Researcher: The target is a Roadblock/LAMTOR2 domain-containing protein from Thermofilum pendens. A nanobody is modelled against a site spanning a helix, a strand and the loop between them.

Target sequence: MSKPLVEIEELTTESVTKLLLSLGAERVAVFSEDWKLLFAHPTEEEGDSLKSIGASLSIFLDESSPWLFLRREERTVVLVKVEGAFIVVEGDIKPSDADLVVLLGRLLVE

Starting nanobody: QVQLQESGGGLVQAGGSLRLSCAASGSVSRIELAGWYRQAPGKQREFVAISSDEWVKYAGSVKGRFTISRDNAKNTVYLQMNSLEPEDTAVYYCNVLIDDNLYWGQGTQVTVSA

Folding the sequences together gives this model.
């Protein structure tokens, strides 16, 4: 058999974004270290709207835990710092899924 | 407009305890995140403790000795510091996140003598 019975989805910015949406993400943004918008979903305006909260949350990061989340009723904001970028994901994301959102968010940059 | 005021610092002998307070005043809706940081002379500011409604993080050097807590009715953040060591000597700063805005206090000195 030349093909597997189960196909693994190709890891692209589009496919990673779809996985984030399946976890409850609604807005996704990637920013440079100086907070220039590099990637946005669903629109540049909606992604750029995450800059203010992302920058404020970034002050609470440390080297040993380069990510955090903030829960607001049924809304969660997840911030991830990687080399050269900040990733901000917002939506109705369960706190228990935050680790997976961090892993997927990192793939938007790699 | 929000202002933060730290208090509770001072001189204490090693093995002693202090409780720092950080009171927020002004147009305070809700403290969403609260943190304590410290800076000793000639060193970089370092994280001490951070609290949300969902999680708490402590620096390894203070875990088990320090406890961050909050009284949202009083818009006040606390740091209970037990088993103090001379290496804990620093200016302690609080910060809070309120309505996507970050606020810092002016700092309070903690000095731990041998």
């Amino acid at each position: 058999m030349s093909k597997p019975l189960v196909e693994i989805e190709e890891l692209t910015t589009e496919s990673v974004t779809k996985l984030l949406l399946s976890l409850g993400a609604e807005r996704v943004a990637v920013f440079s270290e100086d907070w220039k918008l590099l990637f946005a979903h669903p629109t540049e305006e909606e992604g750029d709207s995450l800059k203010s909260i992302g920058a404020s949350l970034s002050i609470f990061l440390d080297e040993s835990s380069p990510w955090l989340f903030l829960r607001r009723e049924e809304r969660t904001v997840v911030l991830v710092k990687v080399e050269g970028a900040f990733i901000v994901v917002e939506g109705d994301i369960k706190p228990s899924d935050a680790d997976l959102v961090v892993l997927l968010g990192r793939l938007l940059v790699e | 407009q929000v202002q933060l005021q730290e208090s509770g610092g001072g001189l204490v002998q090693a093995g002693g305890s202090l409780r720092l307070s950080c009171a927020a005043s002004g147009s305070v809706s809700r403290i969403e995140l609260a943190g304590w940081y410290r800076q000793a002379p000639g060193k970089q500011r370092e994280f001490v403790a951070i609290s949300s409604d969902e999680w708490v993080k402590y620096a390894g050097s203070v875990k088990g000795r320090f406890t961050i807590s909050r009284d949202n009715a009083k818009n006040t953040v606390y740091l209970q510091m037990n088993s103090l060591e001379p290496e804990d000597t620093a200016v302690y700063y609080c910060n809070v996140l309120i309505d996507d805005n970050l606020y810092w206090g002016q700092g309070t000195q903690v000095t731990v003598s041998a």

Modeller: All structures and binding outcomes here are computational predictions, not measurements. Numbering runs sequentially along each chain, without an antibody scheme. Nanobody Leu33, Ile50, Asn95, Leu97 and Leu102 gather around Phe60 on the target's helix, while CDR2 lies along the target's strand.

Researcher: What does Leu33Gln in CDR1 do?

Modeller: It is strongly disfavored by the calculation. Leucine rests against target Phe60 and Leu70, whereas glutamine yields no reliable binding arrangement. A polar amide probably suits that greasy patch poorly.

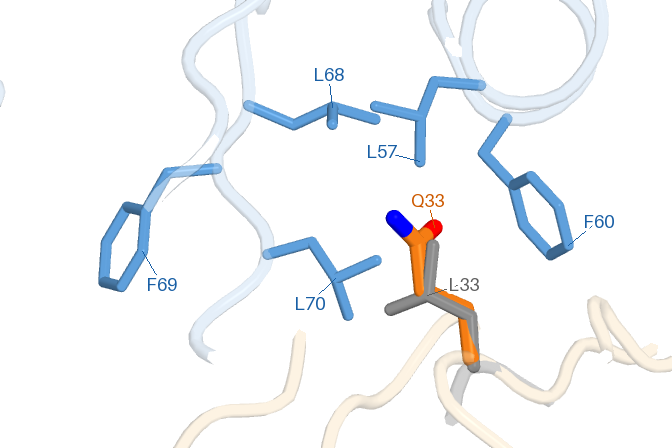
Leu33Gln overlaid on the earlier pose, with the old side chain gray, the new one orange, and target residues, including Phe60 and Leu70, blue. The close-ups each come from a single predicted structure, whose polar contacts are dashed; a bond that most other predictions lack is treated as absent in the text.

Researcher: And Leu97Gly in CDR3?

Modeller: This candidate scores far below the start and cannot be placed confidently. Glycine removes a side chain that meets target Phe60, and may also loosen the loop.

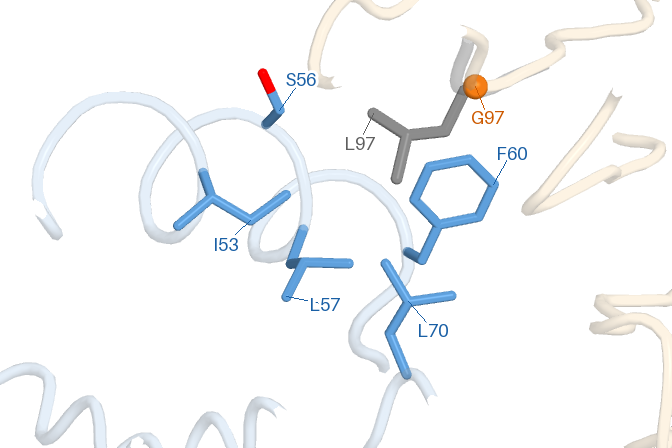
Leu97Gly on the earlier pose, near target Leu57 and Phe60.

Researcher: What about Leu33Arg?

Modeller: It is predicted to impair binding severely, leaving the pose uncertain. Burying a charge beside target Phe60 and Leu70 is probably costly, consistent with the glutamine result.

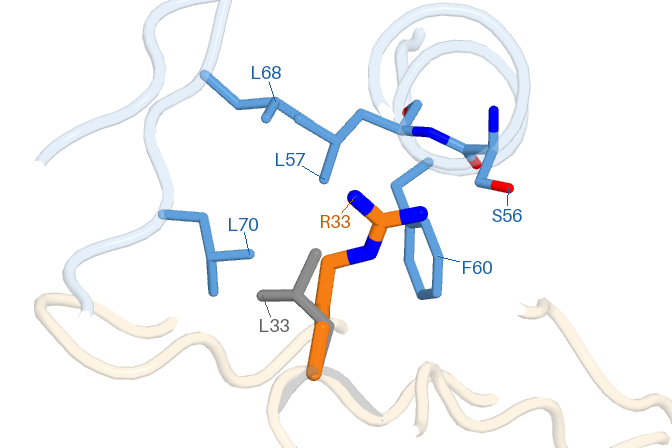
Leu33Arg on the earlier pose, near target Phe60 and Leu70.

Researcher: How does Arg30Gly/Leu102Phe, in CDR1 and CDR3, fare?

Modeller: The modelled interface deteriorates sharply, with no dependable pose. Arg30 has no lasting target contact, while Leu102 lies against target Ile59 and Phe60. The ring might crowd that helix, but either replacement could be responsible.

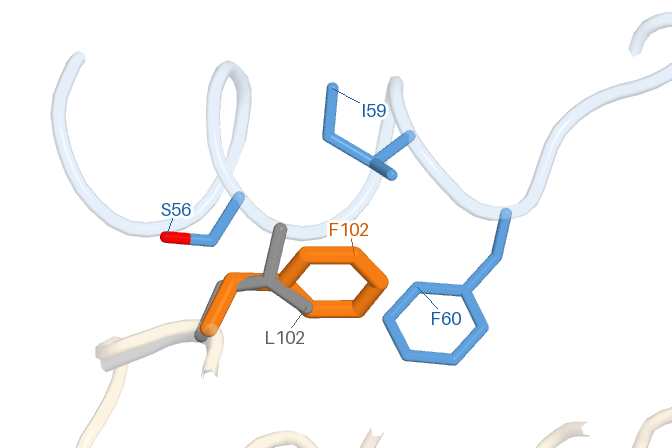
Leu102Phe on the earlier pose, beside target Ile59 and Phe60.

Researcher: And Ala34Leu/Glu54Arg, in CDR1 and CDR2?

Modeller: The pair is predicted to be very harmful, and no convincing complex emerges. Ala34 only grazes target Phe60, and Glu54 lies against target Phe69 and Arg71. Crowding by leucine and repulsion between arginines are both plausible.

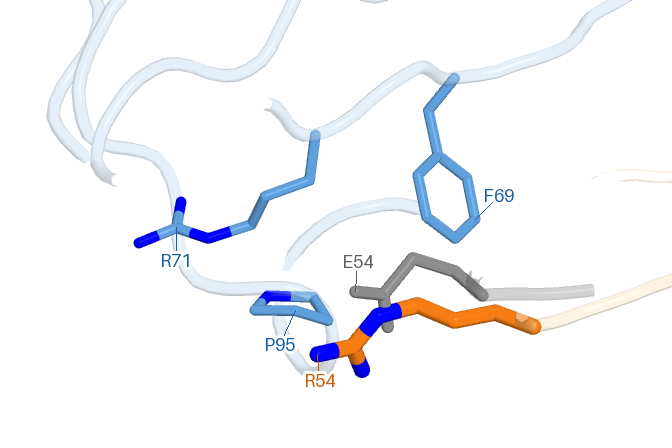
Glu54Arg with target Phe69 and Arg71.

Researcher: What happens with Lys57Arg in CDR2?

Modeller: It is predicted to improve binding and becomes the running best. Arginine loses lysine's hydrogen bond to target Ser65 but still touches it, keeps the bond to target Trp67's backbone, and reaches target Leu68. Its broad guanidinium group may cover the strand better.

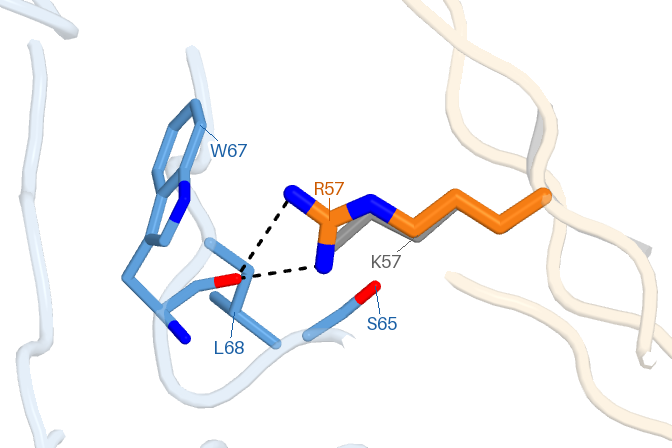
Lys57Arg with target Ser65, Trp67 and Leu68.

Researcher: On that background, what about Gly35Leu/Trp55Tyr, in CDR1 and CDR2?

Modeller: It scores far below the running best, without a trustworthy pose. Gly35 just brushes target Phe60, so leucine may not fit. Trp55 covers target Leu68 and Phe69 and hydrogen-bonds to the latter's backbone, an arrangement tyrosine may not preserve.

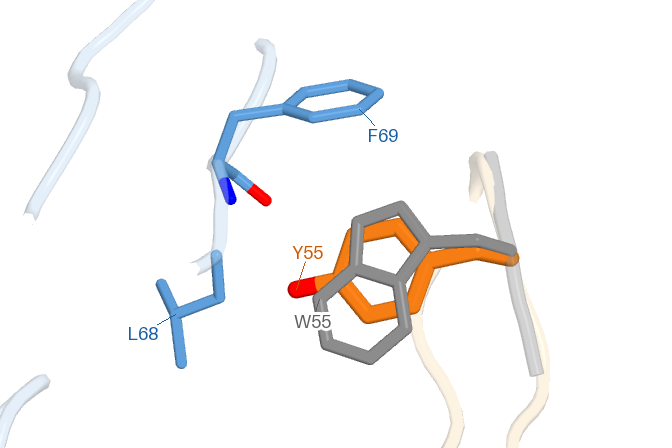
Trp55Tyr on the earlier pose, beside target Leu68 and Phe69.

Researcher: And Glu54Asp/Leu102Ala, shortening side chains in CDR2 and CDR3?

Modeller: The calculation favors it, and both replacements carry forward. Asp54 keeps target Phe69 but here loses contact with Arg71, while Ala102 still meets target Ile59 and Phe60. These contacts do not explain the gain, and neither replacement can be credited alone.

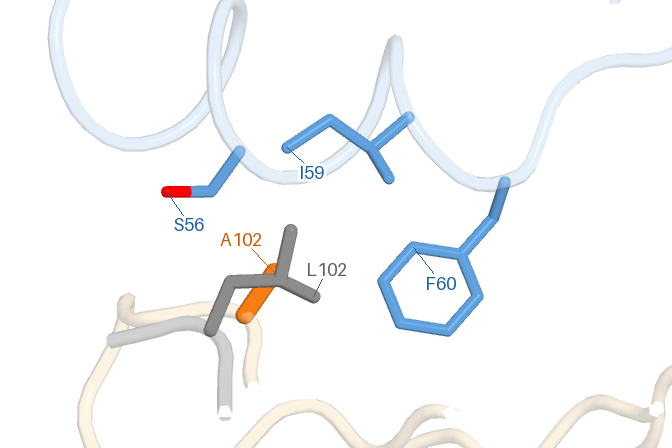
Leu102Ala with target Ser56, Ile59 and Phe60.

Researcher: What does Val96Thr/Asn101Thr do in CDR3?

Modeller: It is predicted to be harmless but no better, so it is not kept. Before and after, position 96 only skims target Phe60 and position 101 target Ser56, which may explain the tolerance.

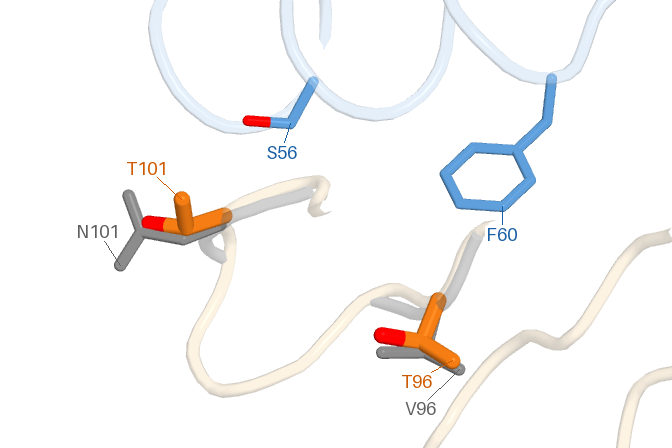
Val96Thr/Asn101Thr with target Ser56 and Phe60.

Researcher: How about Ala34Ser/Ile50Ala, in CDR1 and CDR2?

Modeller: The modelled interface improves, making this the running best. Ser34 gains a light touch on target Phe60, while position 50 withdraws to a similarly faint one. Nanobody Tyr37 and Arg57 gain hydrogen bonds to the backbones of target Leu61 and Ser65, respectively, though Arg57 stops packing against Ser65. Nanobody Ala102 trades target Phe60 for Ser56. Together, the replacements may let the target's loop settle closer.

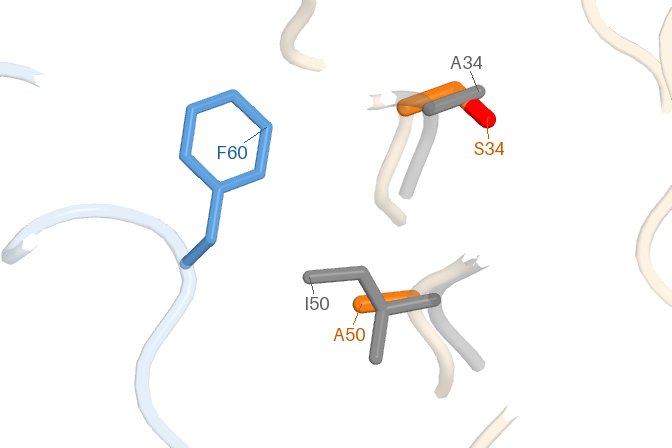
Ala34Ser/Ile50Ala with target Phe60.

Researcher: And Leu97Trp?

Modeller: It is strongly disfavored by the calculation. Beyond leucine's contact with target Phe60, tryptophan reaches target Ile53, Ser56, Leu57 and Leu70. Yet nanobody Tyr37 loses its bond to target Leu61, and nanobody Asp54 and Asp100 lose packing against target Arg71 and Ile53. The large ring may wedge the partners out of alignment.

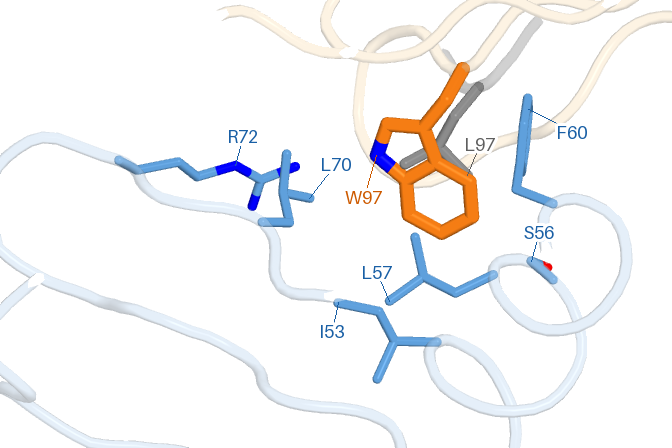
Leu97Trp among target Ile53, Leu57, Phe60 and Leu70.

Researcher: What about Asn95Tyr in CDR3?

Modeller: It scores level with the running best and is not adopted. Tyrosine adds target Ile59 to the existing Phe60 contact, while nanobody Tyr37 loses its bond to target Leu61, perhaps an even trade.

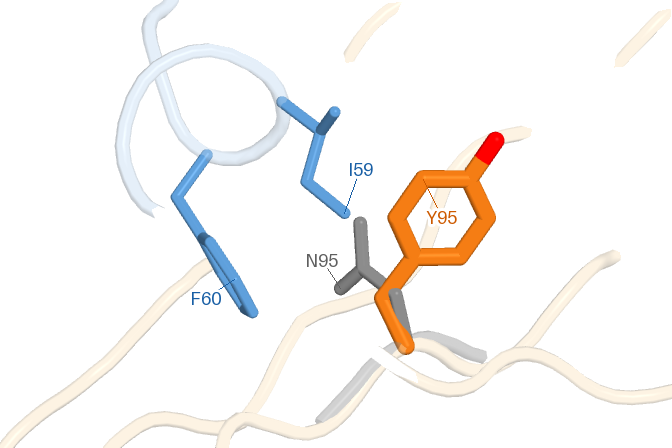
Asn95Tyr with target Ile59 and Phe60.

Researcher: And Leu33Ala/Arg57Ser?

Modeller: The pair is predicted to impair binding, and the nanobody shifts. Ala33 leaves target Phe60 and Leu70 for Ser56. Ser57 bonds to the target's backbone at Phe69 instead of Ser65 and Trp67. Despite new contacts elsewhere, nanobody Glu32 loses its salt bridge with target Arg72. The longer side chains may help hold the original alignment.

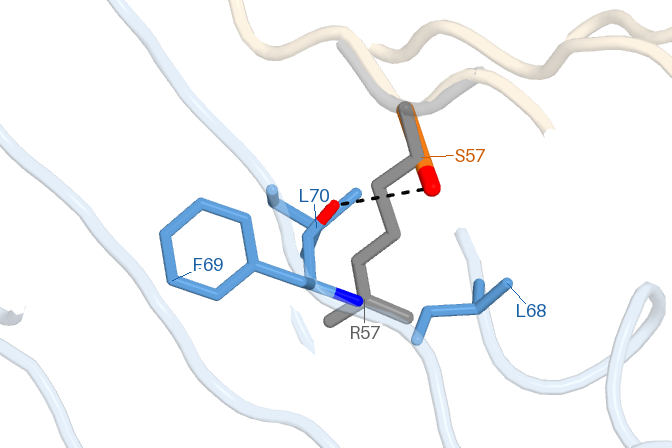
Arg57Ser near target Phe69 and Leu70, with the old binder overlaid on the new pose.

Researcher: How does Ser34Lys/Trp55Val fare?

Modeller: It scores far below the running best, with no credible placement. Lysine puts a long, charged chain where serine brushes target Phe60, and valine removes the ring covering target Leu68 and Phe69. Either could account for the loss.

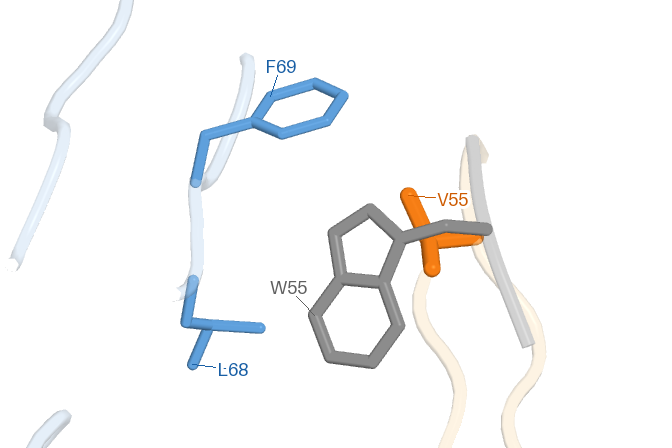
Trp55Val with target Leu68 and Phe69.

Researcher: What does Asp54Gly do?

Modeller: The modelled interface deteriorates greatly. In the running best, Asp54 lies against both target Phe69 and Arg71, but glycine scarcely reaches Phe69. Lost packing and a more flexible CDR2 are plausible causes.

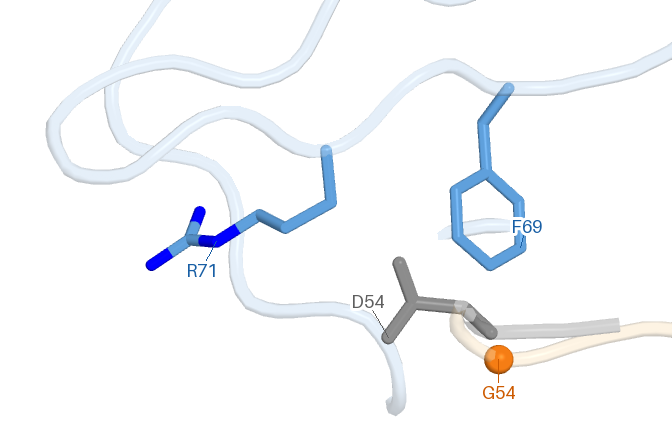
Asp54Gly with target Phe69 and Arg71.

Researcher: And Asp54Gln?

Modeller: It is predicted to be neutral, so aspartate stays. Glutamine preserves contact with target Phe69 and Arg71, although nanobody Arg57 loses its bond to target Ser65. This suggests that packing at position 54 matters more than negative charge.

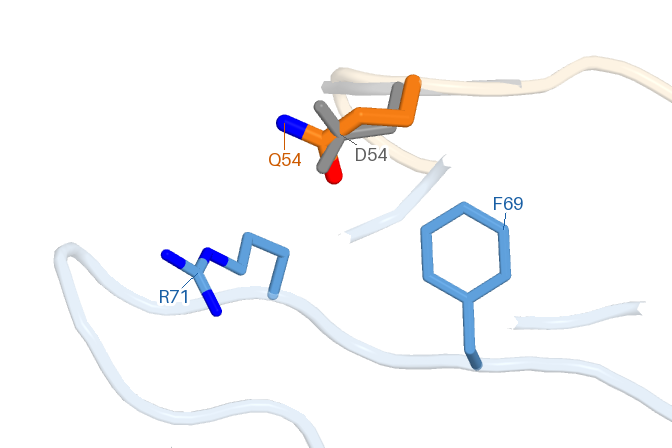
Asp54Gln with target Phe69 and Arg71.

Researcher: What about Trp55Tyr/Asp100Phe, in CDR2 and CDR3?

Modeller: The calculation heavily disfavors it and leaves the pose unresolved. Asp100 touches target Ile53, bonds through its own backbone to target Ser56, and forms a salt bridge with target Arg72. Phenylalanine cannot make that bridge, and tyrosine offers target Leu68 and Phe69 a smaller ring. Their effects cannot be separated.

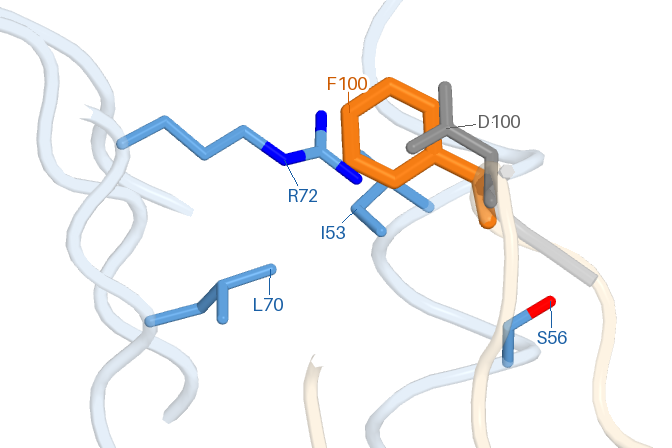
Asp100Phe on the earlier pose, near target Ile53, Ser56 and Arg72.

Researcher: And Leu97Thr?

Modeller: It is predicted to be very harmful. Leucine's packing against target Phe60 gives way to glancing contacts with target Ser56, Leu57 and Phe60, and the bonds to the target's backbone at Leu61 and Ser65 disappear. Alongside glycine and tryptophan, this suggests the position needs a medium-sized hydrophobic side chain.

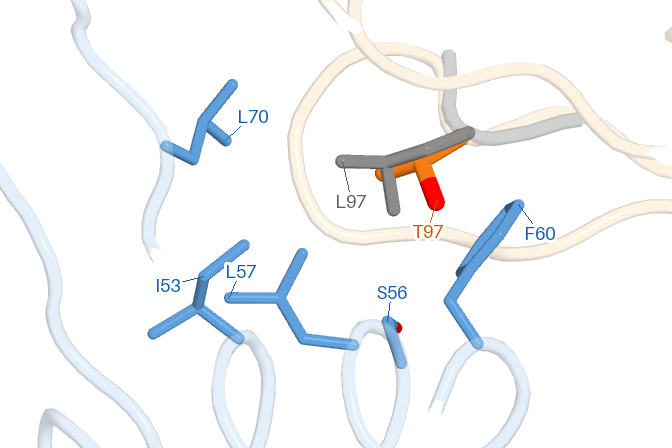
Leu97Thr with target Ser56, Leu57 and Phe60.

Researcher: What happens with Leu97Trp/Ala102Asn?

Modeller: It scores below the running best. Tryptophan again spreads across the target's helix, while Asn102 keeps target Ile59 and hydrogen-bonds to target Ser56's backbone. The bonds to target Leu61 and Ser65 are lost, as is nanobody Arg57's contact with target Leu68. The setback is smaller than with tryptophan alone, so asparagine may partly compensate.

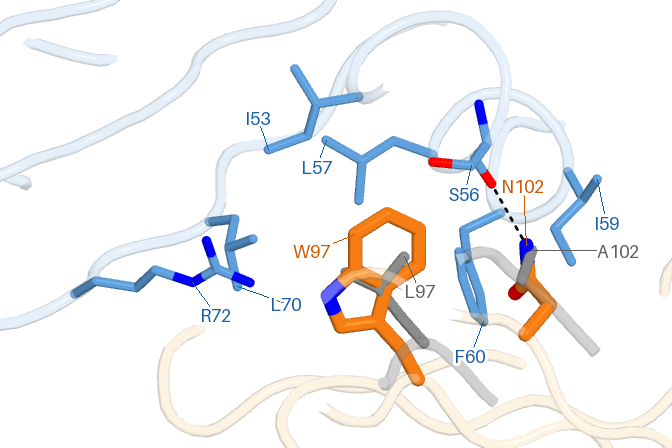
Leu97Trp/Ala102Asn with target Ile53, Ser56, Ile59 and Phe60.

Researcher: Which design is best overall?

Modeller: The one carrying Ala34Ser/Ile50Ala/Glu54Asp/Lys57Arg/Leu102Ala. It scores far above the start, and its interface is confidently predicted.

Final nanobody: QVQLQESGGGLVQAGGSLRLSCAASGSVSRIELSGWYRQAPGKQREFVAASSDDWVRYAGSVKGRFTISRDNAKNTVYLQMNSLEPEDTAVYYCNVLIDDNAYWGQGTQVTVSA

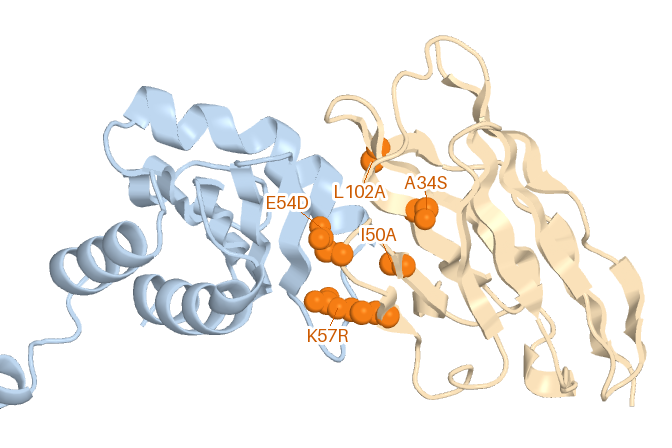
The final complex, with the target pale blue, the nanobody pale orange, and side chains that differ from the start as orange spheres.

Researcher: What does this target want from a binder?

Modeller: The predictions favor medium-sized hydrophobic side chains against target Phe60, supplied by nanobody Leu33 and Leu97. Nearby, they favor small residues at 34, 50 and 102, though that evidence comes from paired replacements.

Along the target's strand, they favor nanobody Arg57 for backbone hydrogen bonding and packing, and aspartate or glutamine at 54. The favored design also retains Trp55 on that strand, Glu32 and Asp100 paired with target Arg72, and framework Tyr37, Phe47 and Trp104 against the helix end and loop.

The predictions argue against polar or charged residues at 33, much smaller or larger ones at 97, and glycine at 54. Candidates that add bulk at 34 or 35, or replace Trp55 or Asp100, are also disfavored, although each includes a second replacement. Extra contacts alone are not enough: the calculation appears to favor a close fit around target Phe60 that preserves the surrounding backbone hydrogen bonds.